Designing a minibinder against a PadR domain protein from Thermoprotei

The target is a transcription regulator PadR N-terminal domain-containing protein from Thermoprotei: MRRRKFRETLVVIILSVMAQGETHGYDIIRTIERITLGNVKLSPGTLYPLLFIMRREGLIKVVKIDEAGRKKKVYCLTPKGREYLIKHIPSTIKYLKSLVNFLEDTFNILTAEQS

The starting design is a minibinder of 83 residues: DEDEEILERLISIKEEYMKKSKKQRKAYKKFIKAVAEFDEDVDNPDVKKKLRKKYKKFRKYVKAAGNPDYEEALKEMYKGLVQ

Co-folded model of the target and the binder:
């Protein structure tokens, strides 16, 4: 399904946020919005099924911490999650760069026509 | 594999019910909101009770759609999310 590549990219980005220290569900959403310059507003309805599967696959774990008088879930990478990132970040970068290159080529064509 | 099939079913449930009646979309959103609230306060019995209530209401819509694989995927997700 064509959405599989989008989902794979999203999983890599979410795990990368956790690798850099982002840990709560809403912190993940806010971080993704920030790093995409406001263009990706990940809904909780998309996030929580992904978190469930990533936990079942052993890529992340849940740690419960006391914060402000409440016990909250923190999502953390496992060693398997780190291995997954190392394996899949390069192909994700290659995929995204191919899209960037195509757009840059198109832009160069169009602006050369204006001269 | 088996986890990819579960994820596809869960994503299909979200997409399918976001296109259905306003009541079904609202039930899904309320269930997910209750999950997010539970993550912020996992030892609060009132929050957990609310999550179970929203889950059961949304599950009724998934069950009525007649796809037992979708209902089972939802049950597995709920069990994982309350841990």
């Amino acid at each position: 399904m064509r959405r599989r590549k989008f989902r794979e990219t999203l999983v890599v980005i979410i795990l990368s946020v956790m690798a850099q220290g982002e840990t709560h569900g809403y912190d993940i959403i806010r971080t993704i919005e920030r790093i995409t310059l406001g263009n990706v507003k990940l809904s909780p309805g998309t996030l929580y099924p992904l978190l469930f599967i990533m936990r079942r696959e052993g890529l992340i774990k849940v740690v419960k911490i006391d914060e402000a008088g409440r016990k909250k879930k923190v999502y953390c990478l496992t060693p398997k999650g780190r291995e997954y990132l190392i394996k899949h970040i390069p192909s994700t970068i290659k995929y995204l760069k191919s899209l960037v290159n195509f757009l840059e080529d198109t832009f160069n064509i169009l602006t050369a026509e204006q001269s | 594999d088996e986890d990819e099939e579960i994820l596809e079913r869960l994503i299909s449930i979200k997409e399918e019910y976001m296109k259905k009646s306003k009541k079904q979309r609202k039930a899904y959103k309320k269930f997910i909101k209750a999950v997010a609230e539970f993550d912020e306060d996992v030892d609060n019995p009132d929050v957990k009770k609310k999550l179970r209530k929203k889950y059961k209401k949304f599950r009724k819509y998934v069950k009525a759609a007649g796809n037992p694989d979708y209902e089972e995927a939802l049950k597995e997700m709920y069990k994982g999310l309350v841990q």

The site centres on a target helix bearing Gly45, Thr46, Tyr48, Pro49, Leu50, Phe52 and Ile53. Arg7 and Arg56 border this largely nonpolar surface, and nearby strands present Lys64, Arg70, Lys71, Lys72, Lys73 and Tyr75. The binder meets the site with helices 1, 2 and 4 and adjoining loops. All structures and binding effects here are model predictions, and experiments might show something different.

The first step is D39S+E76D. Binder Asp39, in helix 2, forms a salt bridge and a backbone hydrogen bond with target Lys73 and hydrogen-bonds to Tyr75, while binder Glu76, in helix 4, pairs with target Arg56. The variant is a much poorer predicted binder than the start and cannot be placed reliably. Both shorter side chains may fail to reach their partners, but their effects cannot be separated.

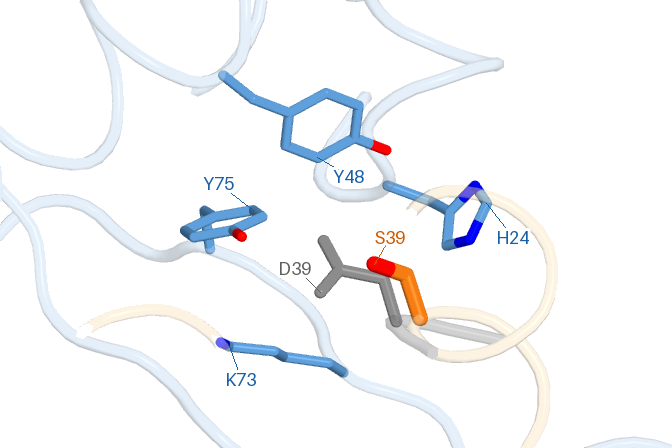
D39S near target His24, Tyr48, Lys73 and Tyr75, with the old side chain gray, the new one orange and target residues blue. These views use one predicted model apiece and draw its polar contacts as dashes; some don't hold up in repeat predictions, and the text doesn't count them.

D41E+D43Y alters the loop after helix 2, where Asp41 rests against target Arg70 and Asp43 forms a salt bridge with target Lys71. The modelled interaction gets much weaker. Both new residues only graze Lys71, and binder Lys14 and Tyr28 lose their packing against target Gly45. Removing a negative charge beside these basic strands probably contributes.

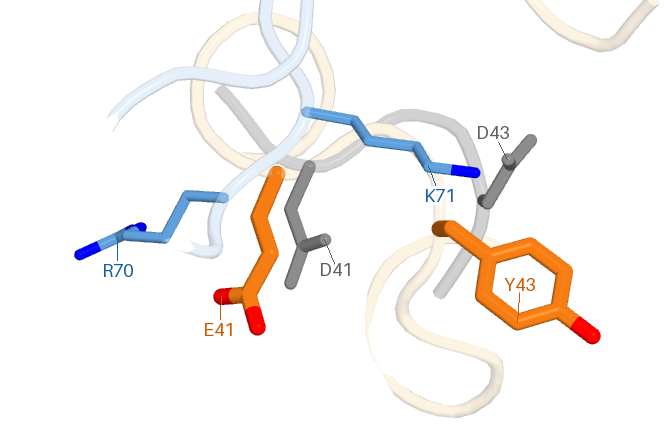
D41E+D43Y beside target Arg70 and Lys71.

Next comes L7I+A36S. Leu7, in binder helix 1, nestles among target Arg7, Pro49, Leu50 and Ile53, and Ala36, in helix 2, touches target Tyr26 and Tyr48. The pair is predicted to destabilize the complex. Ser36 keeps Tyr48, but Ile7 has no lasting contact. Isoleucine branches closer to the backbone than leucine and may fit poorly, although the serine could share the blame.

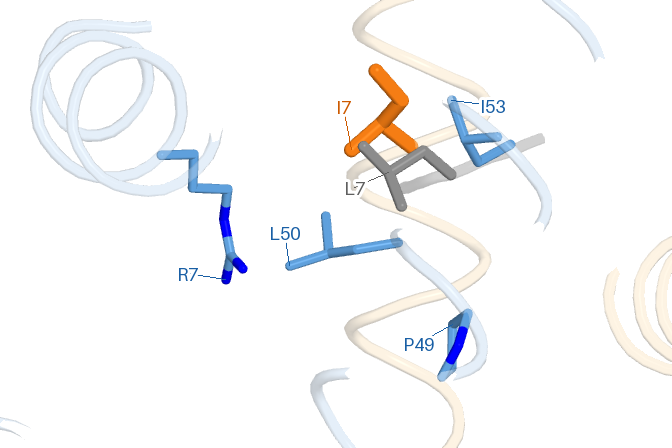
L7I among target Arg7, Pro49, Leu50 and Ile53.

D39E lengthens the binder acid that bonds to target Lys73 and Tyr75. The result is expected to be a much weaker binder. Yet Glu39 retains those bonds and adds packing against target Tyr48 and Tyr75, so its own contacts do not explain the loss. Binder Lys14 lets go of target Gly45 and Thr46, suggesting that the extra length disturbs the fit elsewhere.

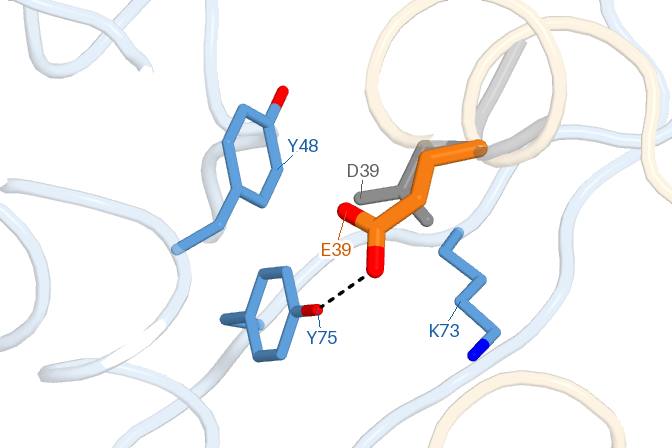
D39E with target Tyr48, Lys73 and Tyr75.

F38L replaces a phenylalanine in binder helix 2 that only brushes target Lys73. This gives a poorer predicted binder. Leu38 makes no persistent target contact, and binder Asp43 no longer lies against target Lys71. The ring may support the binder's own shape near the loop, though the contacts leave the cause unclear.

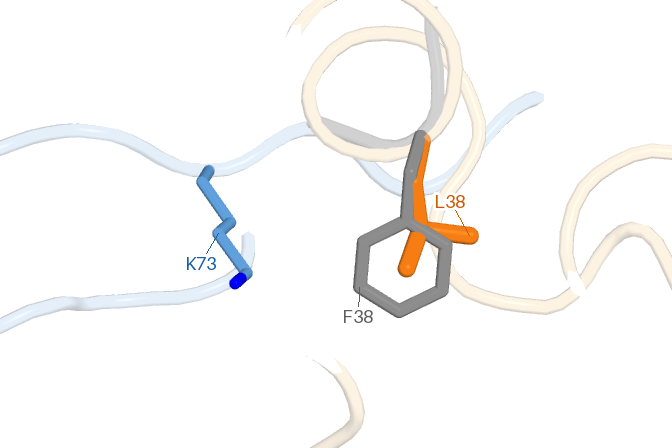
F38L near target Lys73.

In I11L, the outgoing helix 1 isoleucine has only glancing contact with target Arg3 and Arg7. The modelled interaction gets stronger, and this becomes the best design so far. Leu11 settles against target Thr46 and Pro49, while binder Asp39 gains packing with target Tyr48 and Tyr75. Moving the branch outward apparently lets the side chain reach the central helix and extend the nonpolar interface.

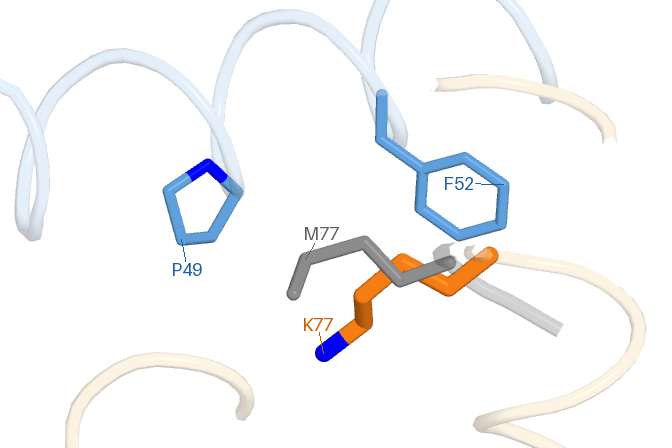
M77K beside target Pro49 and Phe52.

That ordering needs one step filled in: just before I11L, M77K is tried on the starting design. Met77, in binder helix 4, lies against target Pro49 and Phe52. The swap is predicted to destabilize the complex severely, and no dependable bound arrangement emerges. Burying a charge against nonpolar rings is the likely cost. Of these two swaps, only I11L is carried forward.

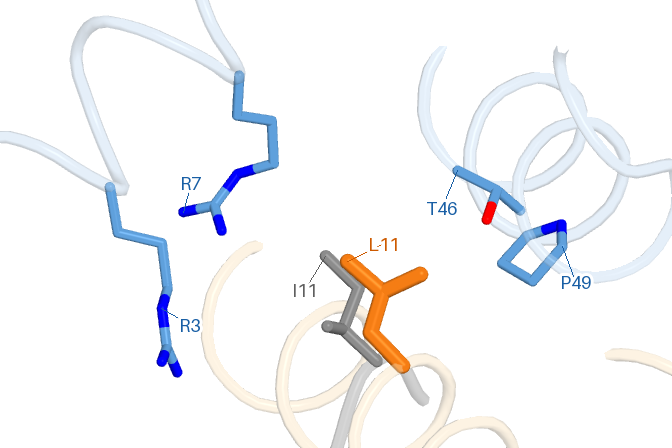
I11L with target Arg3, Arg7, Thr46 and Pro49.

L11Q puts an amide in place of the leucine now covering target Thr46 and Pro49. Compared with the best design so far, it is a much poorer predicted binder. Gln11 finds no stable partner, and binder Asp3 loses its salt bridge to target Arg56. A polar group seems a poor substitute for hydrocarbon against the proline ring.

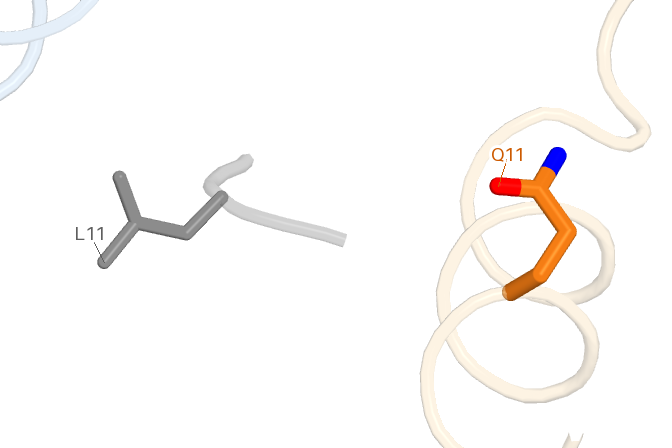
L11Q, with the old binder laid onto the new pose.

L7I+E40Y changes the leucine seated among target Arg7, Pro49, Leu50 and Ile53, along with the helix 2 glutamate paired with target Lys72. The modelled interaction weakens. Tyr40 contacts target His24, Tyr26 and Lys72, but the binder shifts: Ile7 meets target Glu8, and binder Asp3 moves to target Tyr84, Lys87 and His88. The new aromatic contacts apparently cannot offset a displaced helix 1 and lost salt bridges.

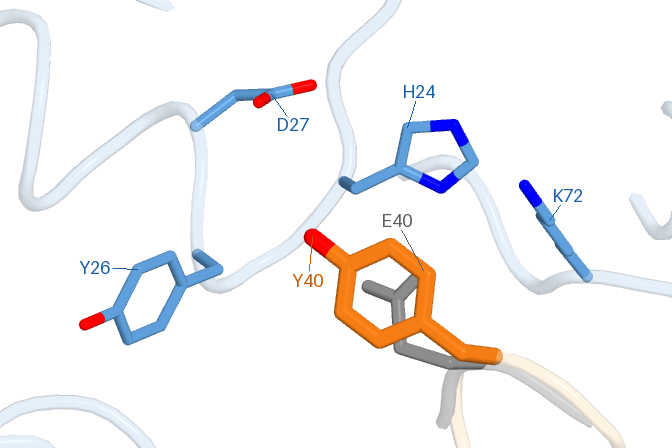
E40Y near target His24, Tyr26, Asp27 and Lys72.

E8D+E16I makes two swaps in helix 1. Glu8 forms a salt bridge with target Arg7, whereas Glu16 has no regular target contact. Together they are predicted to stabilize the complex, and both join I11L in the best design so far. Asp8 keeps the bridge, Ile16 stays off the target, and binder Tyr28 loses its hydrogen bond to target Gly45. These contacts do not explain the gain, and neither swap can be credited alone.

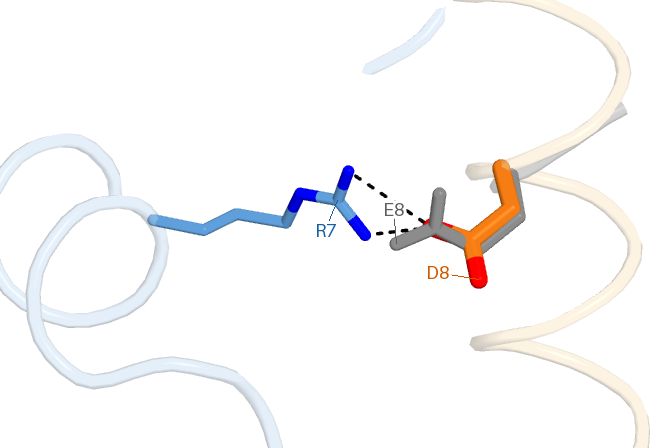
E8D beside target Arg7.

The next step, L11Q+D39E, combines swaps at the leucine on target Thr46 and Pro49 and the aspartate on target Tyr48, Lys73 and Tyr75. The variant is expected to be a far weaker binder. It sits differently, with Gln11 against target Arg4 and Glu39 lacking the salt bridge to Lys73. Each swap was unfavorable alone, so both probably contribute.

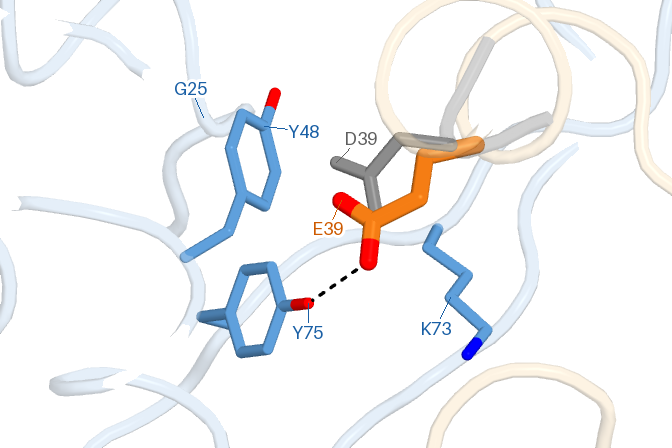
D39E with target Gly25, Tyr48, Lys73 and Tyr75.

L7I+Y28Q replaces Leu7, still seated by target Pro49 and Ile53, and Tyr28 of helix 2, which now only skims target Gly45. Predicted binding is much poorer, with no trustworthy placement from which to read contacts. Every variant containing L7I has fared worse, which casts suspicion on it, but each includes another swap.

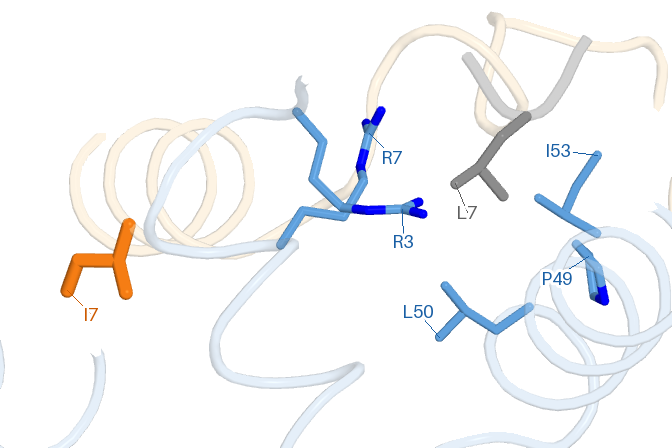
L7I laid onto the earlier design's pose, with target Arg3, Arg7, Pro49, Leu50 and Ile53.

In D1S+L7R, the binder's terminal Asp1 has no consistent partner, while Leu7 occupies its usual patch on the central helix. The modelled interaction gets weaker. Ser1 remains free. The binder's new arginine touches target Ile53 but lies near the target's own Arg7, and binder Glu4 loses its salt bridge to that residue. Repulsion between like charges is a plausible cause.

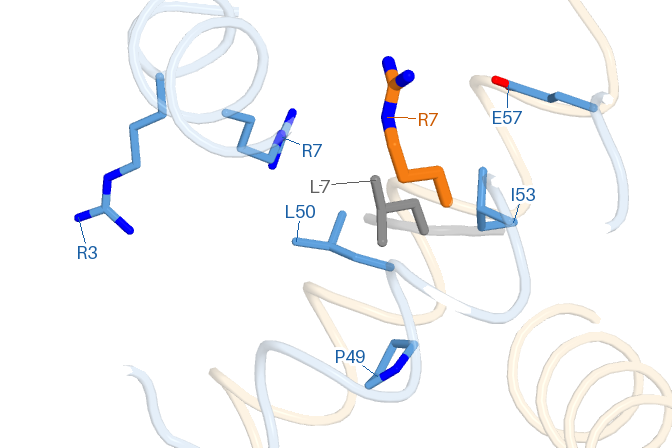
L7R among target Arg3, Arg7, Pro49, Leu50, Ile53 and Glu57.

L7W brings a large ring system to where leucine touches target Arg7, Pro49, Leu50 and Ile53. This swap is predicted to destabilize the complex greatly. Trp7 reaches the same residues, but binder Leu11 comes away from target Thr46 and Pro49. The added bulk probably keeps the next helical turn from seating.

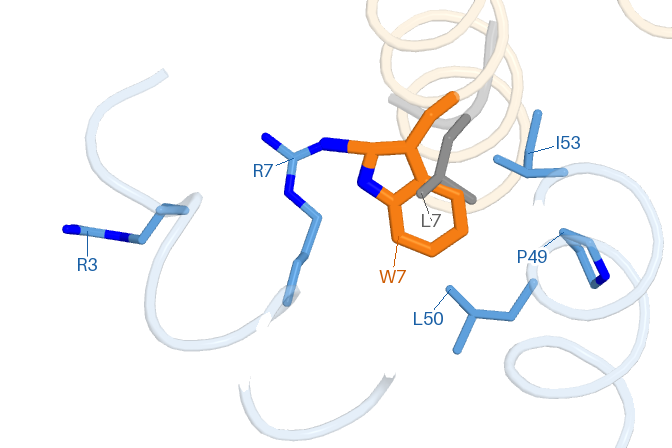
L7W with target Arg3, Arg7, Pro49, Leu50 and Ile53.

M77Q exchanges the methionine on target Pro49 and Phe52 for a neutral, polar side chain of similar length. A much weaker binder is expected. Gln77 retains only Phe52, and the binder moves, its Glu2 and Asp3 leaving target Arg56. Together with M77K, this suggests that the position needs nonpolar character, since avoiding a charge is not enough.

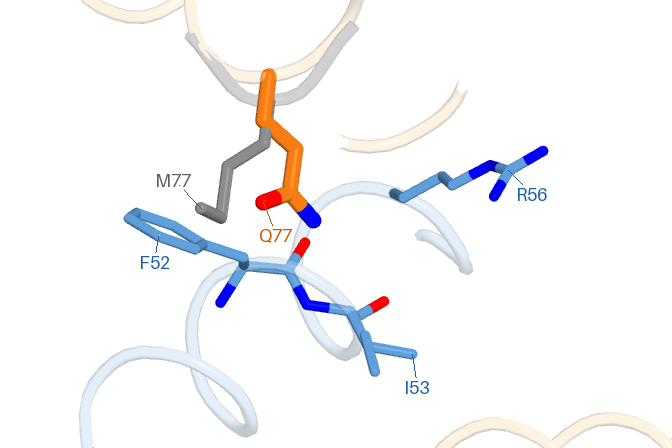
M77Q near target Phe52, Ile53 and Arg56, with the old binder laid onto the new pose.

K14R changes the helix 1 lysine that leans on target Gly45. The modelled interaction stays about the same, and lysine is retained. Arg14 keeps that contact and adds a hydrogen bond to target Ser43. Such a bond may bring little net benefit because it replaces bonds to water.

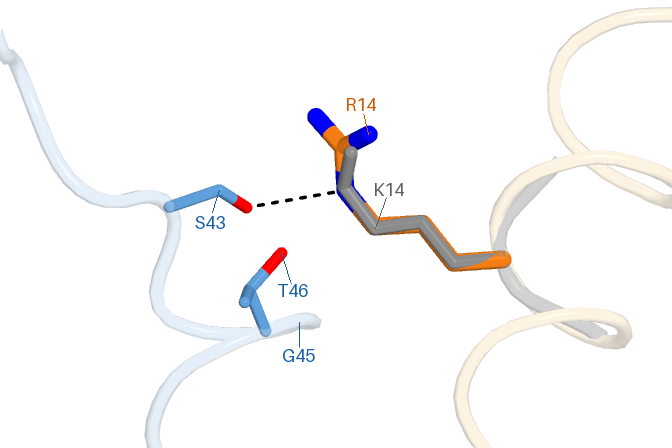
K14R beside target Ser43, Gly45 and Thr46.

L7Y places tyrosine in the leucine's seat among target Arg7, Pro49, Leu50 and Ile53. It is a poorer predicted binder than the best design so far. Tyr7 preserves those contacts, but binder Leu11 loses target Thr46, and binder Glu2 loses its bridge to target Arg56. This looks like a milder form of the crowding inferred for tryptophan.

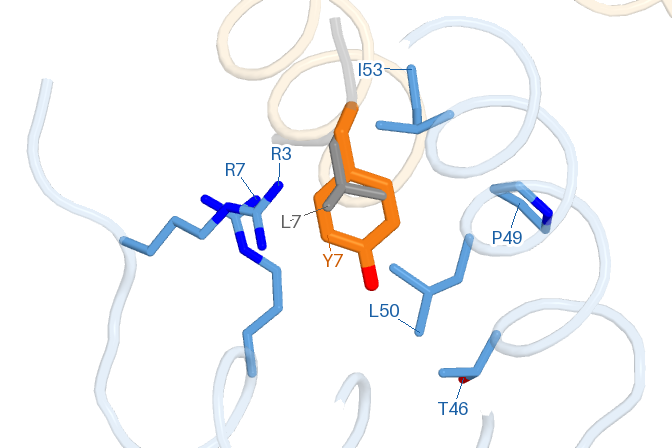
L7Y among target Arg3, Arg7, Thr46, Pro49, Leu50 and Ile53.

D39F+V42Y introduces rings beside the target strands. Asp39 engages target Tyr48, Lys73 and Tyr75, and Val42, in the binder loop, touches target Lys64, Lys71 and Lys73. The modelled interaction becomes far weaker. Both backbone hydrogen bonds survive, and Phe39 reaches target Val62, but it cannot supply the Lys73 salt bridge or the Tyr75 hydrogen bond. Binder Glu4 and Leu7 also lose target Arg7. Lost polar bonds and added bulk may both matter.

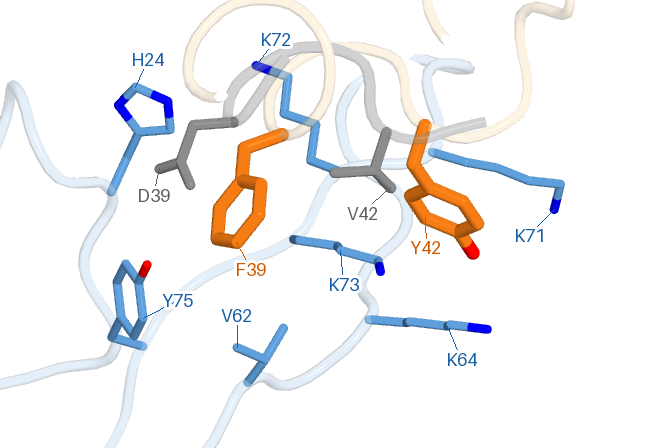
D39F+V42Y with target His24, Val62, Lys64, Lys71, Lys72, Lys73 and Tyr75.

The best design overall carries E8D+I11L+E16I and is a better predicted binder than the start, with a confidently modelled interface: DEDEEILDRLLSIKEIYMKKSKKQRKAYKKFIKAVAEFDEDVDNPDVKKKLRKKYKKFRKYVKAAGNPDYEEALKEMYKGLVQ

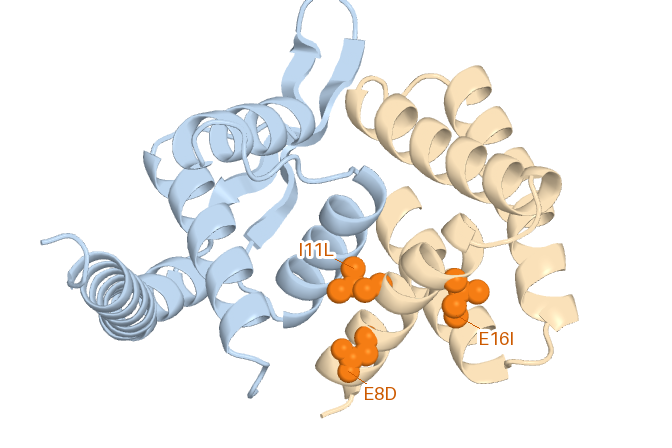
The final complex, with the target pale blue, the binder pale orange and side chains that differ from the start as orange spheres.

Against this target, the predictions favor medium-sized nonpolar side chains gathered around target Pro49. Binder Leu7 also covers target Leu50 and Ile53, binder Leu11 reaches target Thr46, and binder Met77 and the untested Leu10 meet target Phe52. Shape matters as well as hydrophobicity, as the preference for leucine over isoleucine at position 11 shows.

Around that core, the favored design answers the target's positive charges with acids. Binder Asp39 bonds to target Lys73 and Tyr75, and even glutamate is a poor replacement. Binder Glu4 and Asp8 pair with target Arg7, binder Glu2, Asp3 and Glu76 with target Arg56, and binder Glu40 and Asp43 with target Lys72 and Lys71. Backbone hydrogen bonds from binder positions 39 and 42 hold the target strand.

The predictions argue against aromatic residues at binder position 7, polar ones at 11 or 77, and leucine in place of Phe38. With less certainty, because the swaps came in pairs, they also disfavor isoleucine or arginine at position 7 and trading the acids at 39, 40 or 43 for rings.